# Designing a minibinder against a DUF2271 domain-containing protein

The binder covers a patch of helices, strands and loops on a bacterial DUF2271 domain-containing protein. Arginines and lysines crowd this surface, alongside several acidic residues, a tryptophan and a valine. The 83-residue binder meets it mainly through helices 1 and 3.

Target sequence: MPKRLLLPLALLSAPLLAADMDVTVEIPRLQVAEYHRPYVAIWLEKPDQSHAADLAVWYDLKLKDKEGEKWLKDLRQWWRRSGRSLEMPVDGLSAATRAVGTHSLKFSDSRTPLQALPAGEYRLVVEAVREVGGRELLRLPFSWPPQQTETQSIQGESELGAIRLTLNP

Starting binder: MTEEEQELQEDLDDLQEQLQELQEEVREENPELSTIVTVLIILISIVASSSLSFSEKKRLFKKIDRAKNRVKTEYRLQRERRR

All structures and outcomes here are computed predictions, with nothing measured in a lab.

## Mutant 1: E3R and E25D

Problem: If built, would the E3R/E25D mutant bind better than the starting design?

Solution: Probably not; it is predicted to fall far short. In helix 1, Arg3 replaces a salt bridge to target Arg123 with like charges, while the shorter Asp25 loses the bridge to target Lys70. Either could be responsible, and neither is kept.

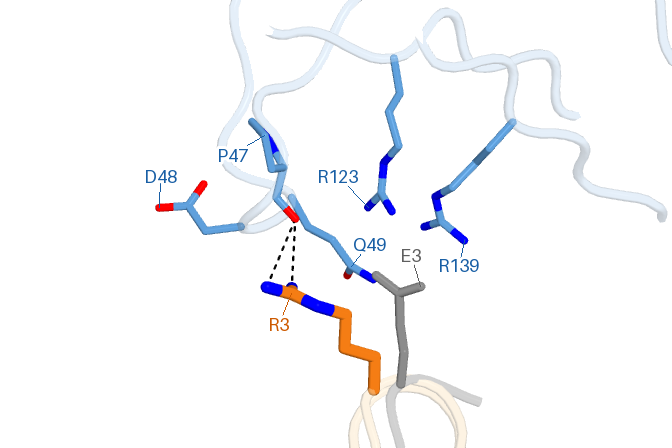
E3R near target Pro47, Gln49 and Arg123, with the old side chain gray, the new one orange and target residues blue. In every panel, a dashed line is a polar contact in that particular model; some don't hold up in repeat predictions, and the text doesn't count them.

## Mutant 2: R83Q

Problem: What does R83Q do to affinity?

Solution: No discernible effect is predicted. The binder's terminal residue loses its salt bridge to target Asp65, suggesting that this peripheral pair contributes little. The starting design remains the current lead.

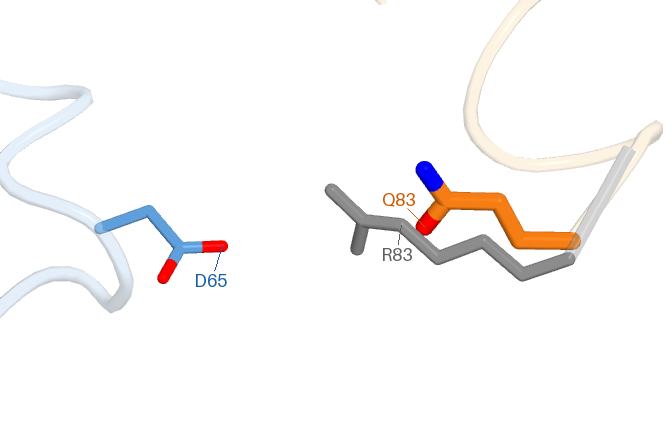
R83Q beside target Asp65.

## Mutant 3: Q18D

Problem: How would Q18D change the interaction?

Solution: It is expected to change little. In helix 1, Asp18 trades a hydrogen bond to the target's Lys73 backbone for salt bridges with target Lys73 and Arg76. Repulsion from target Asp74 may offset the gain. The mutant is set aside.

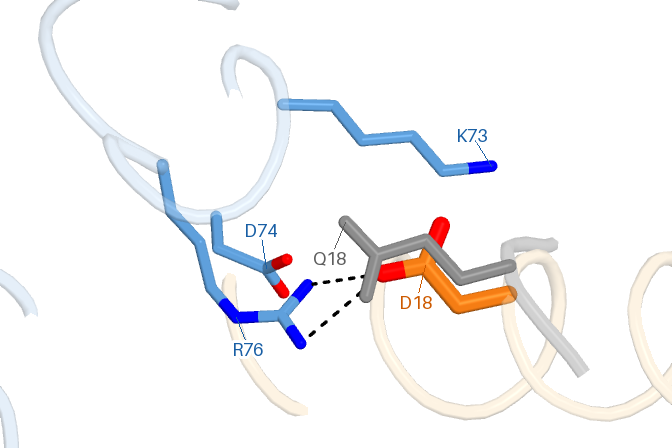
Q18D with target Lys73, Asp74 and Arg76.

## Mutant 4: Q18D and T73V

Problem: Could Q18D with T73V weaken the interaction?

Solution: Unlikely; the pair is predicted to strengthen it. Asp18 behaves as before. In helix 3, Val73 gives up threonine's hydrogen bond to target Glu131 and rests against target Trp71 and Glu131. Since Q18D alone is neutral, this nonpolar packing probably supplies the gain. Both mutations enter the current lead.

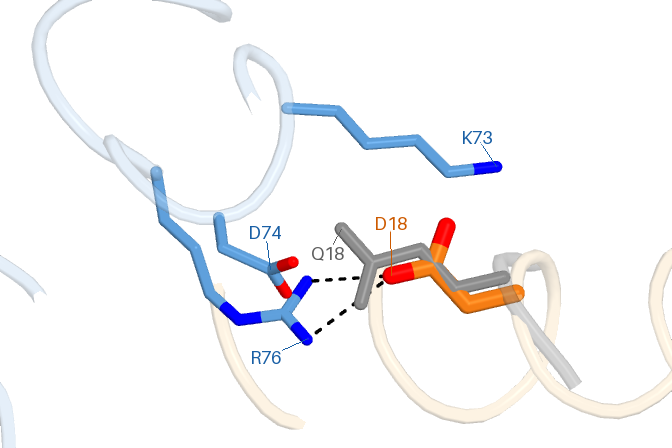
Q18D among target Lys73, Asp74 and Arg76.

## Mutant 5: N69S

Problem: Would an N69S mutant beat the current lead at binding?

Solution: Most likely, yes, according to the prediction. In helix 3, Asn69 leans on target Trp71, whereas Ser69 touches target Val132 and hydrogen-bonds to its backbone. The smaller side chain seems to fit this loop better, and N69S is carried forward.

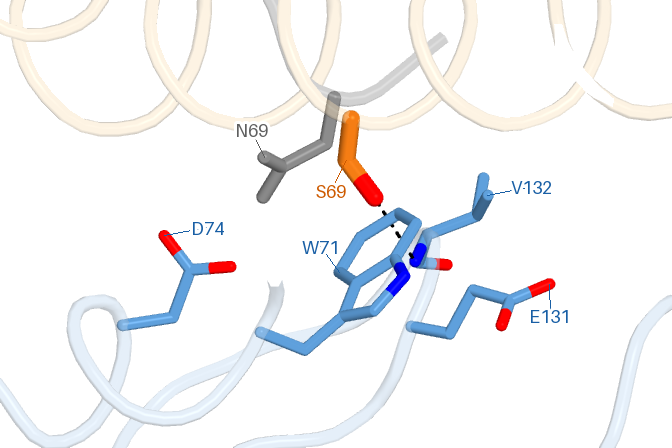
N69S with target Trp71 and Val132.

## Mutant 6: R76Y

Problem: What effect does R76Y have on affinity?

Solution: Predicted affinity decreases. The binder's Arg76, in helix 3, forms a salt bridge with target Glu131; tyrosine instead lies against target Lys70. That contact and a bridge from binder Glu25 to the same lysine apparently cannot compensate. Arginine stays.

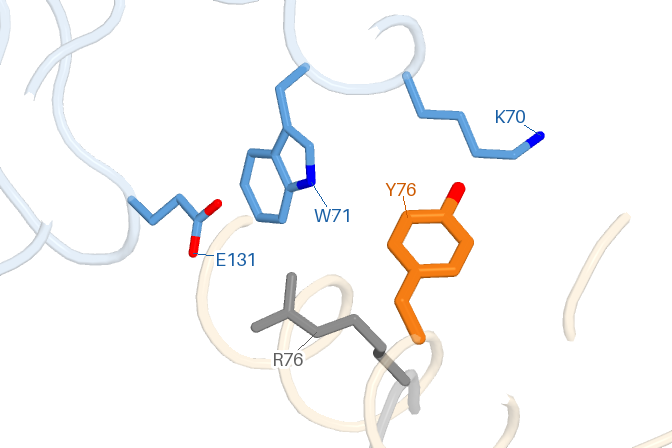
R76Y with target Lys70, Trp71 and Glu131.

## Mutant 7: D11S and R66Q

Problem: How would D11S with R66Q alter the interaction?

Solution: The pair is predicted to weaken it greatly. In helix 1, Ser11 loses aspartate's salt bridges to target Arg80 and Arg135. In helix 3, Gln66 exchanges packing against target Val132 and Gly133 for a hydrogen bond to the latter's backbone. The lost bridges are a plausible cause, though neither mutation is tested alone. Both are dropped.

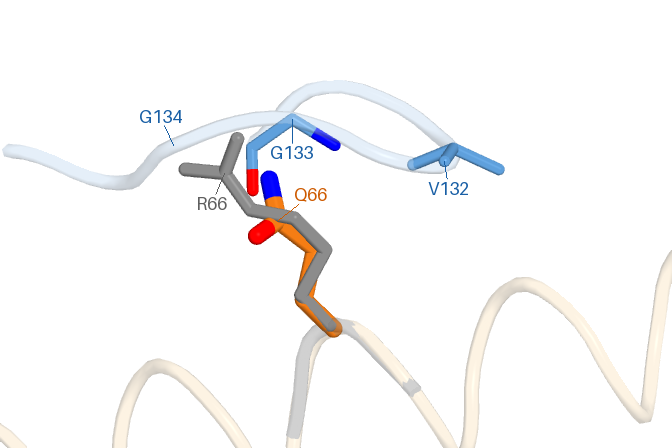
R66Q beside target Val132, Gly133 and Gly134.

## Mutant 8: R27E and K72M

Problem: Could R27E with K72M weaken binding?

Solution: Unlikely; modelled binding stays similar. Binder position 27 makes no lasting target contact either way. In helix 3, Met72 loses lysine's salt bridge to target Asp74 and hydrogen bond to the target's Lys70 backbone, but touches target Lys70 and Trp71. This packing, plus a bridge from binder Glu25 to that lysine, may compensate. Neither mutation is kept.

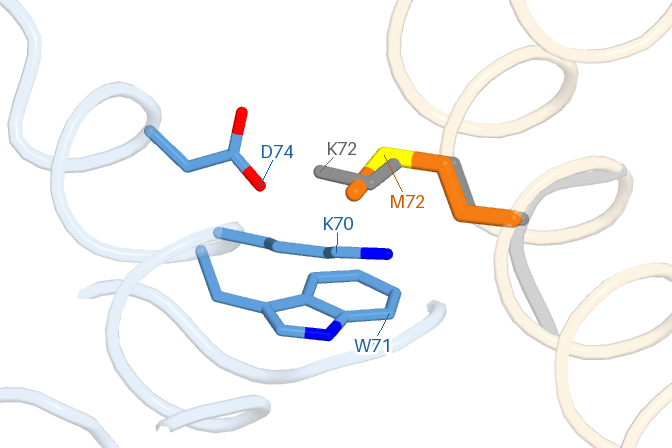
K72M with target Lys70, Trp71 and Asp74.

## Mutant 9: R83Q

Problem: Built into the current lead, would R83Q improve binding?

Solution: Probably not; the two are predicted to be even. In this background, neither arginine nor glutamine at the binder's end holds a contact with the target. The current lead stands.

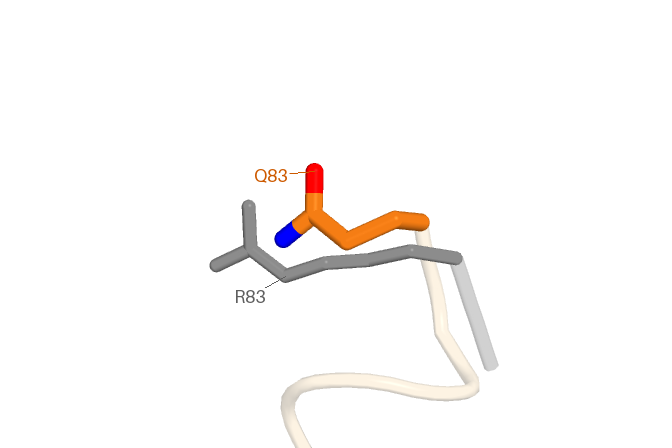
R83Q, with no target residue near enough to draw.

## Mutant 10: D11F

Problem: How does D11F affect affinity?

Solution: Computed affinity drops sharply. Binder Phe11 lies against target Arg76 and Arg135 but cannot make aspartate's salt bridges. Binder Glu10 also loses its bridge to target Arg80. This arginine cluster appears to need negative charge more than bulk, consistent with mutant 7. Asp11 stays.

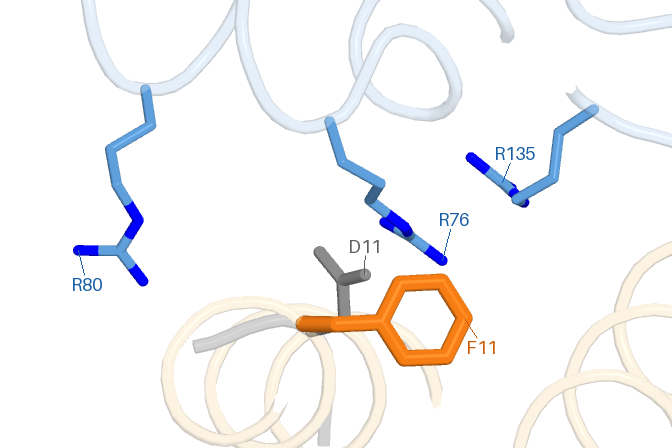
D11F among target Arg76, Arg80 and Arg135.

## Mutant 11: R66L and S69I

Problem: How would R66L with S69I change binding?

Solution: Much weaker binding is predicted. Binder Leu66 still touches target Val132 and Gly133, but Ile69 loses serine's backbone hydrogen bond to target Val132 and meets target Trp71 instead. Binder Asp11 also loses its bridge to target Arg135. This fits a preference for serine, although R66L may contribute. Both are discarded.

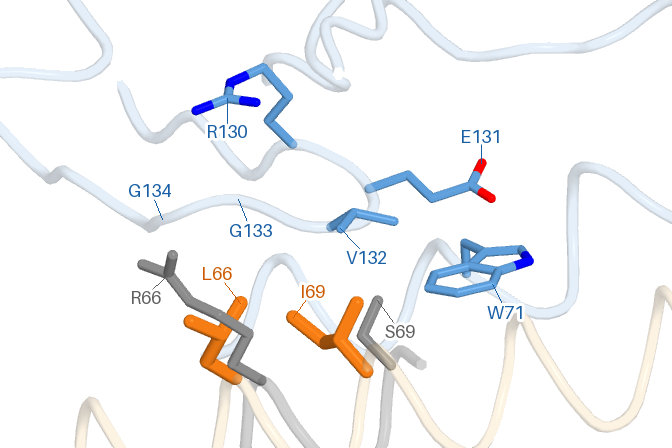
S69I and R66L near target Trp71, Val132 and Gly133.

## Mutant 12: R70V

Problem: Could R70V weaken the interaction?

Solution: Yes, that is the prediction. In helix 3, Arg70 forms a salt bridge with target Glu34. Valine touches target Val132 instead, apparently too little to replace the charge pair. Arginine is retained.

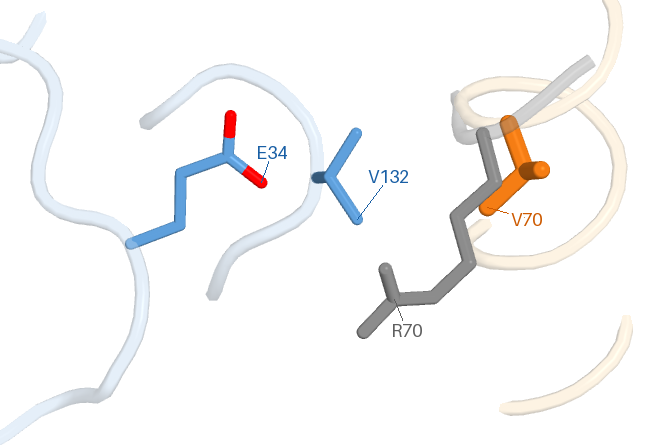
R70V with target Glu34 and Val132.

## Mutant 13: V73K

Problem: If made, would V73K outdo the current lead at binding?

Solution: Probably not; it is expected to fall short. Binder Lys73 gains a salt bridge to target Glu34 and touches target Glu131 and Val132, but loses valine's contact with target Trp71. As in mutant 4, packing against that ring seems to matter. Valine stays.

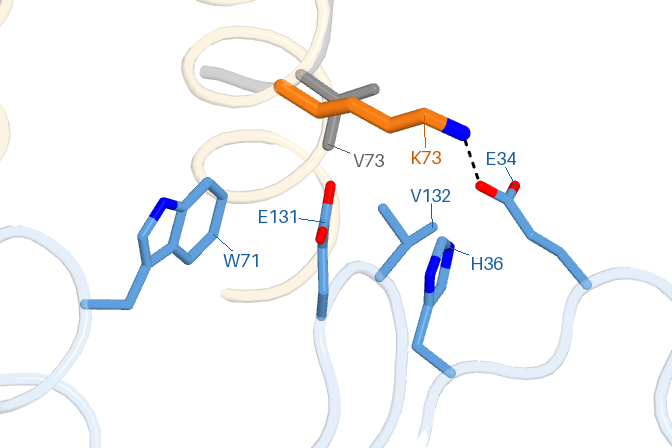
V73K with target Glu34, Trp71, Glu131 and Val132.

## Mutant 14: E21F

Problem: What happens to affinity with E21F?

Solution: Predicted affinity falls steeply. In helix 1, Glu21 forms a salt bridge with target Lys73, which phenylalanine only grazes. Losing the charge pair with little packing in return probably explains the drop. The mutation is rejected.

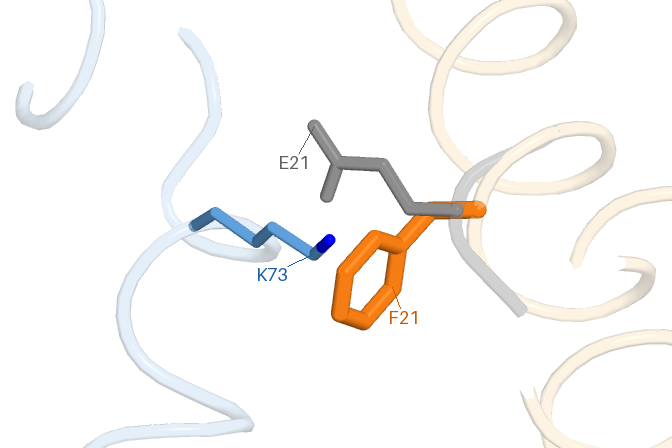
E21F beside target Lys73.

## Mutant 15: F61D

Problem: How would F61D affect the interaction?

Solution: It is predicted to weaken it. In helix 3, Phe61 merely brushes target Arg76, whereas aspartate forms a salt bridge with it. However, binder Glu3, Asp11 and Asp18 lose bridges to target Arg139, Arg135 and Lys73, respectively. The rearrangement may cost more than its new contacts return, so Phe61 stays.

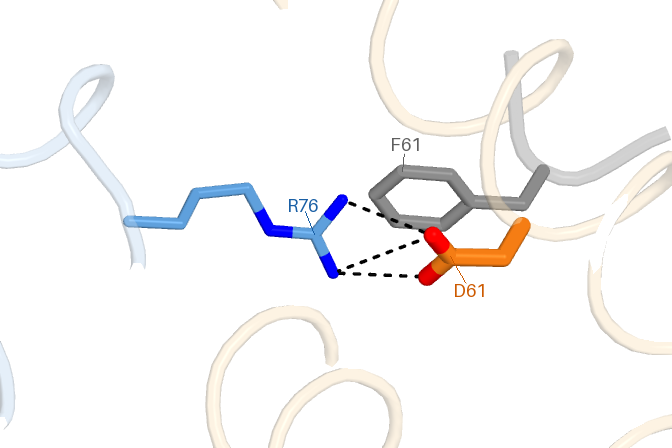
F61D beside target Arg76.

## Mutant 16: E21R and S69N

Problem: Could E21R with S69N weaken binding?

Solution: Yes, weaker binding is expected. Binder Arg21 puts a positive charge beside target Lys73, replacing a salt bridge. Binder Asn69 returns to target Trp71, giving up the hydrogen bond to target Val132. Both plausibly hurt, and neither is kept.

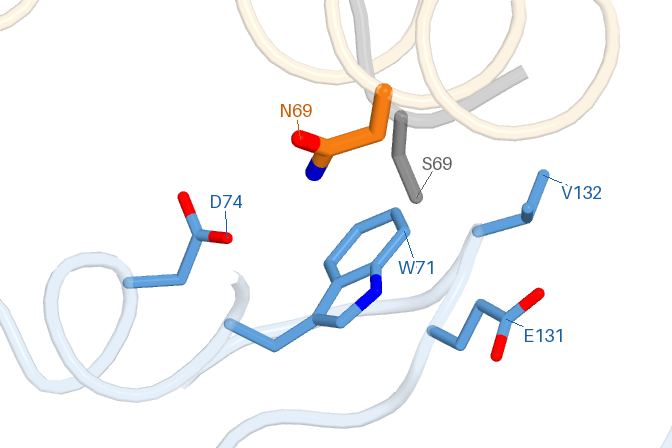
S69N with target Trp71 and Val132.

## The design with Q18D, N69S and T73V

The best design is mutant 5, which is predicted to bind far better than the start and has a confidently modelled interface.

Final binder: MTEEEQELQEDLDDLQEDLQELQEEVREENPELSTIVTVLIILISIVASSSLSFSEKKRLFKKIDRAKSRVKVEYRLQRERRR

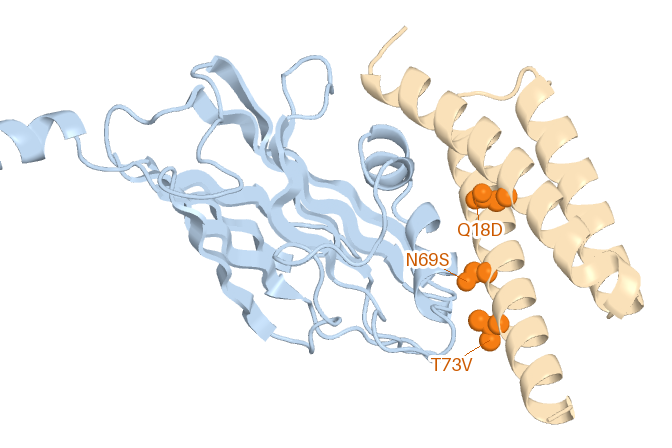
The final complex, with the target pale blue, the binder pale orange and the Q18D, N69S and T73V side chains as orange spheres.

## What this target wants

On helix 1, the predictions favor acidic side chains facing the target's basic ones, most clearly Asp11 against target Arg80 and Arg135, and Glu21 against target Lys73. Binder Glu3, Glu7, Glu10 and Asp14 extend this network.

On helix 3, they favor a small hydrogen-bonding Ser69 at the target's Val132 backbone and a compact nonpolar Val73 against target Trp71. Binder Arg70 and Arg76 supply positive partners for target Glu34 and Glu131.

The predictions argue against replacing these charged anchors with aromatic or nonpolar residues, enlarging binder position 69, putting lysine at binder position 73, or adding an acid at binder position 61, where a new salt bridge comes with the loss of others.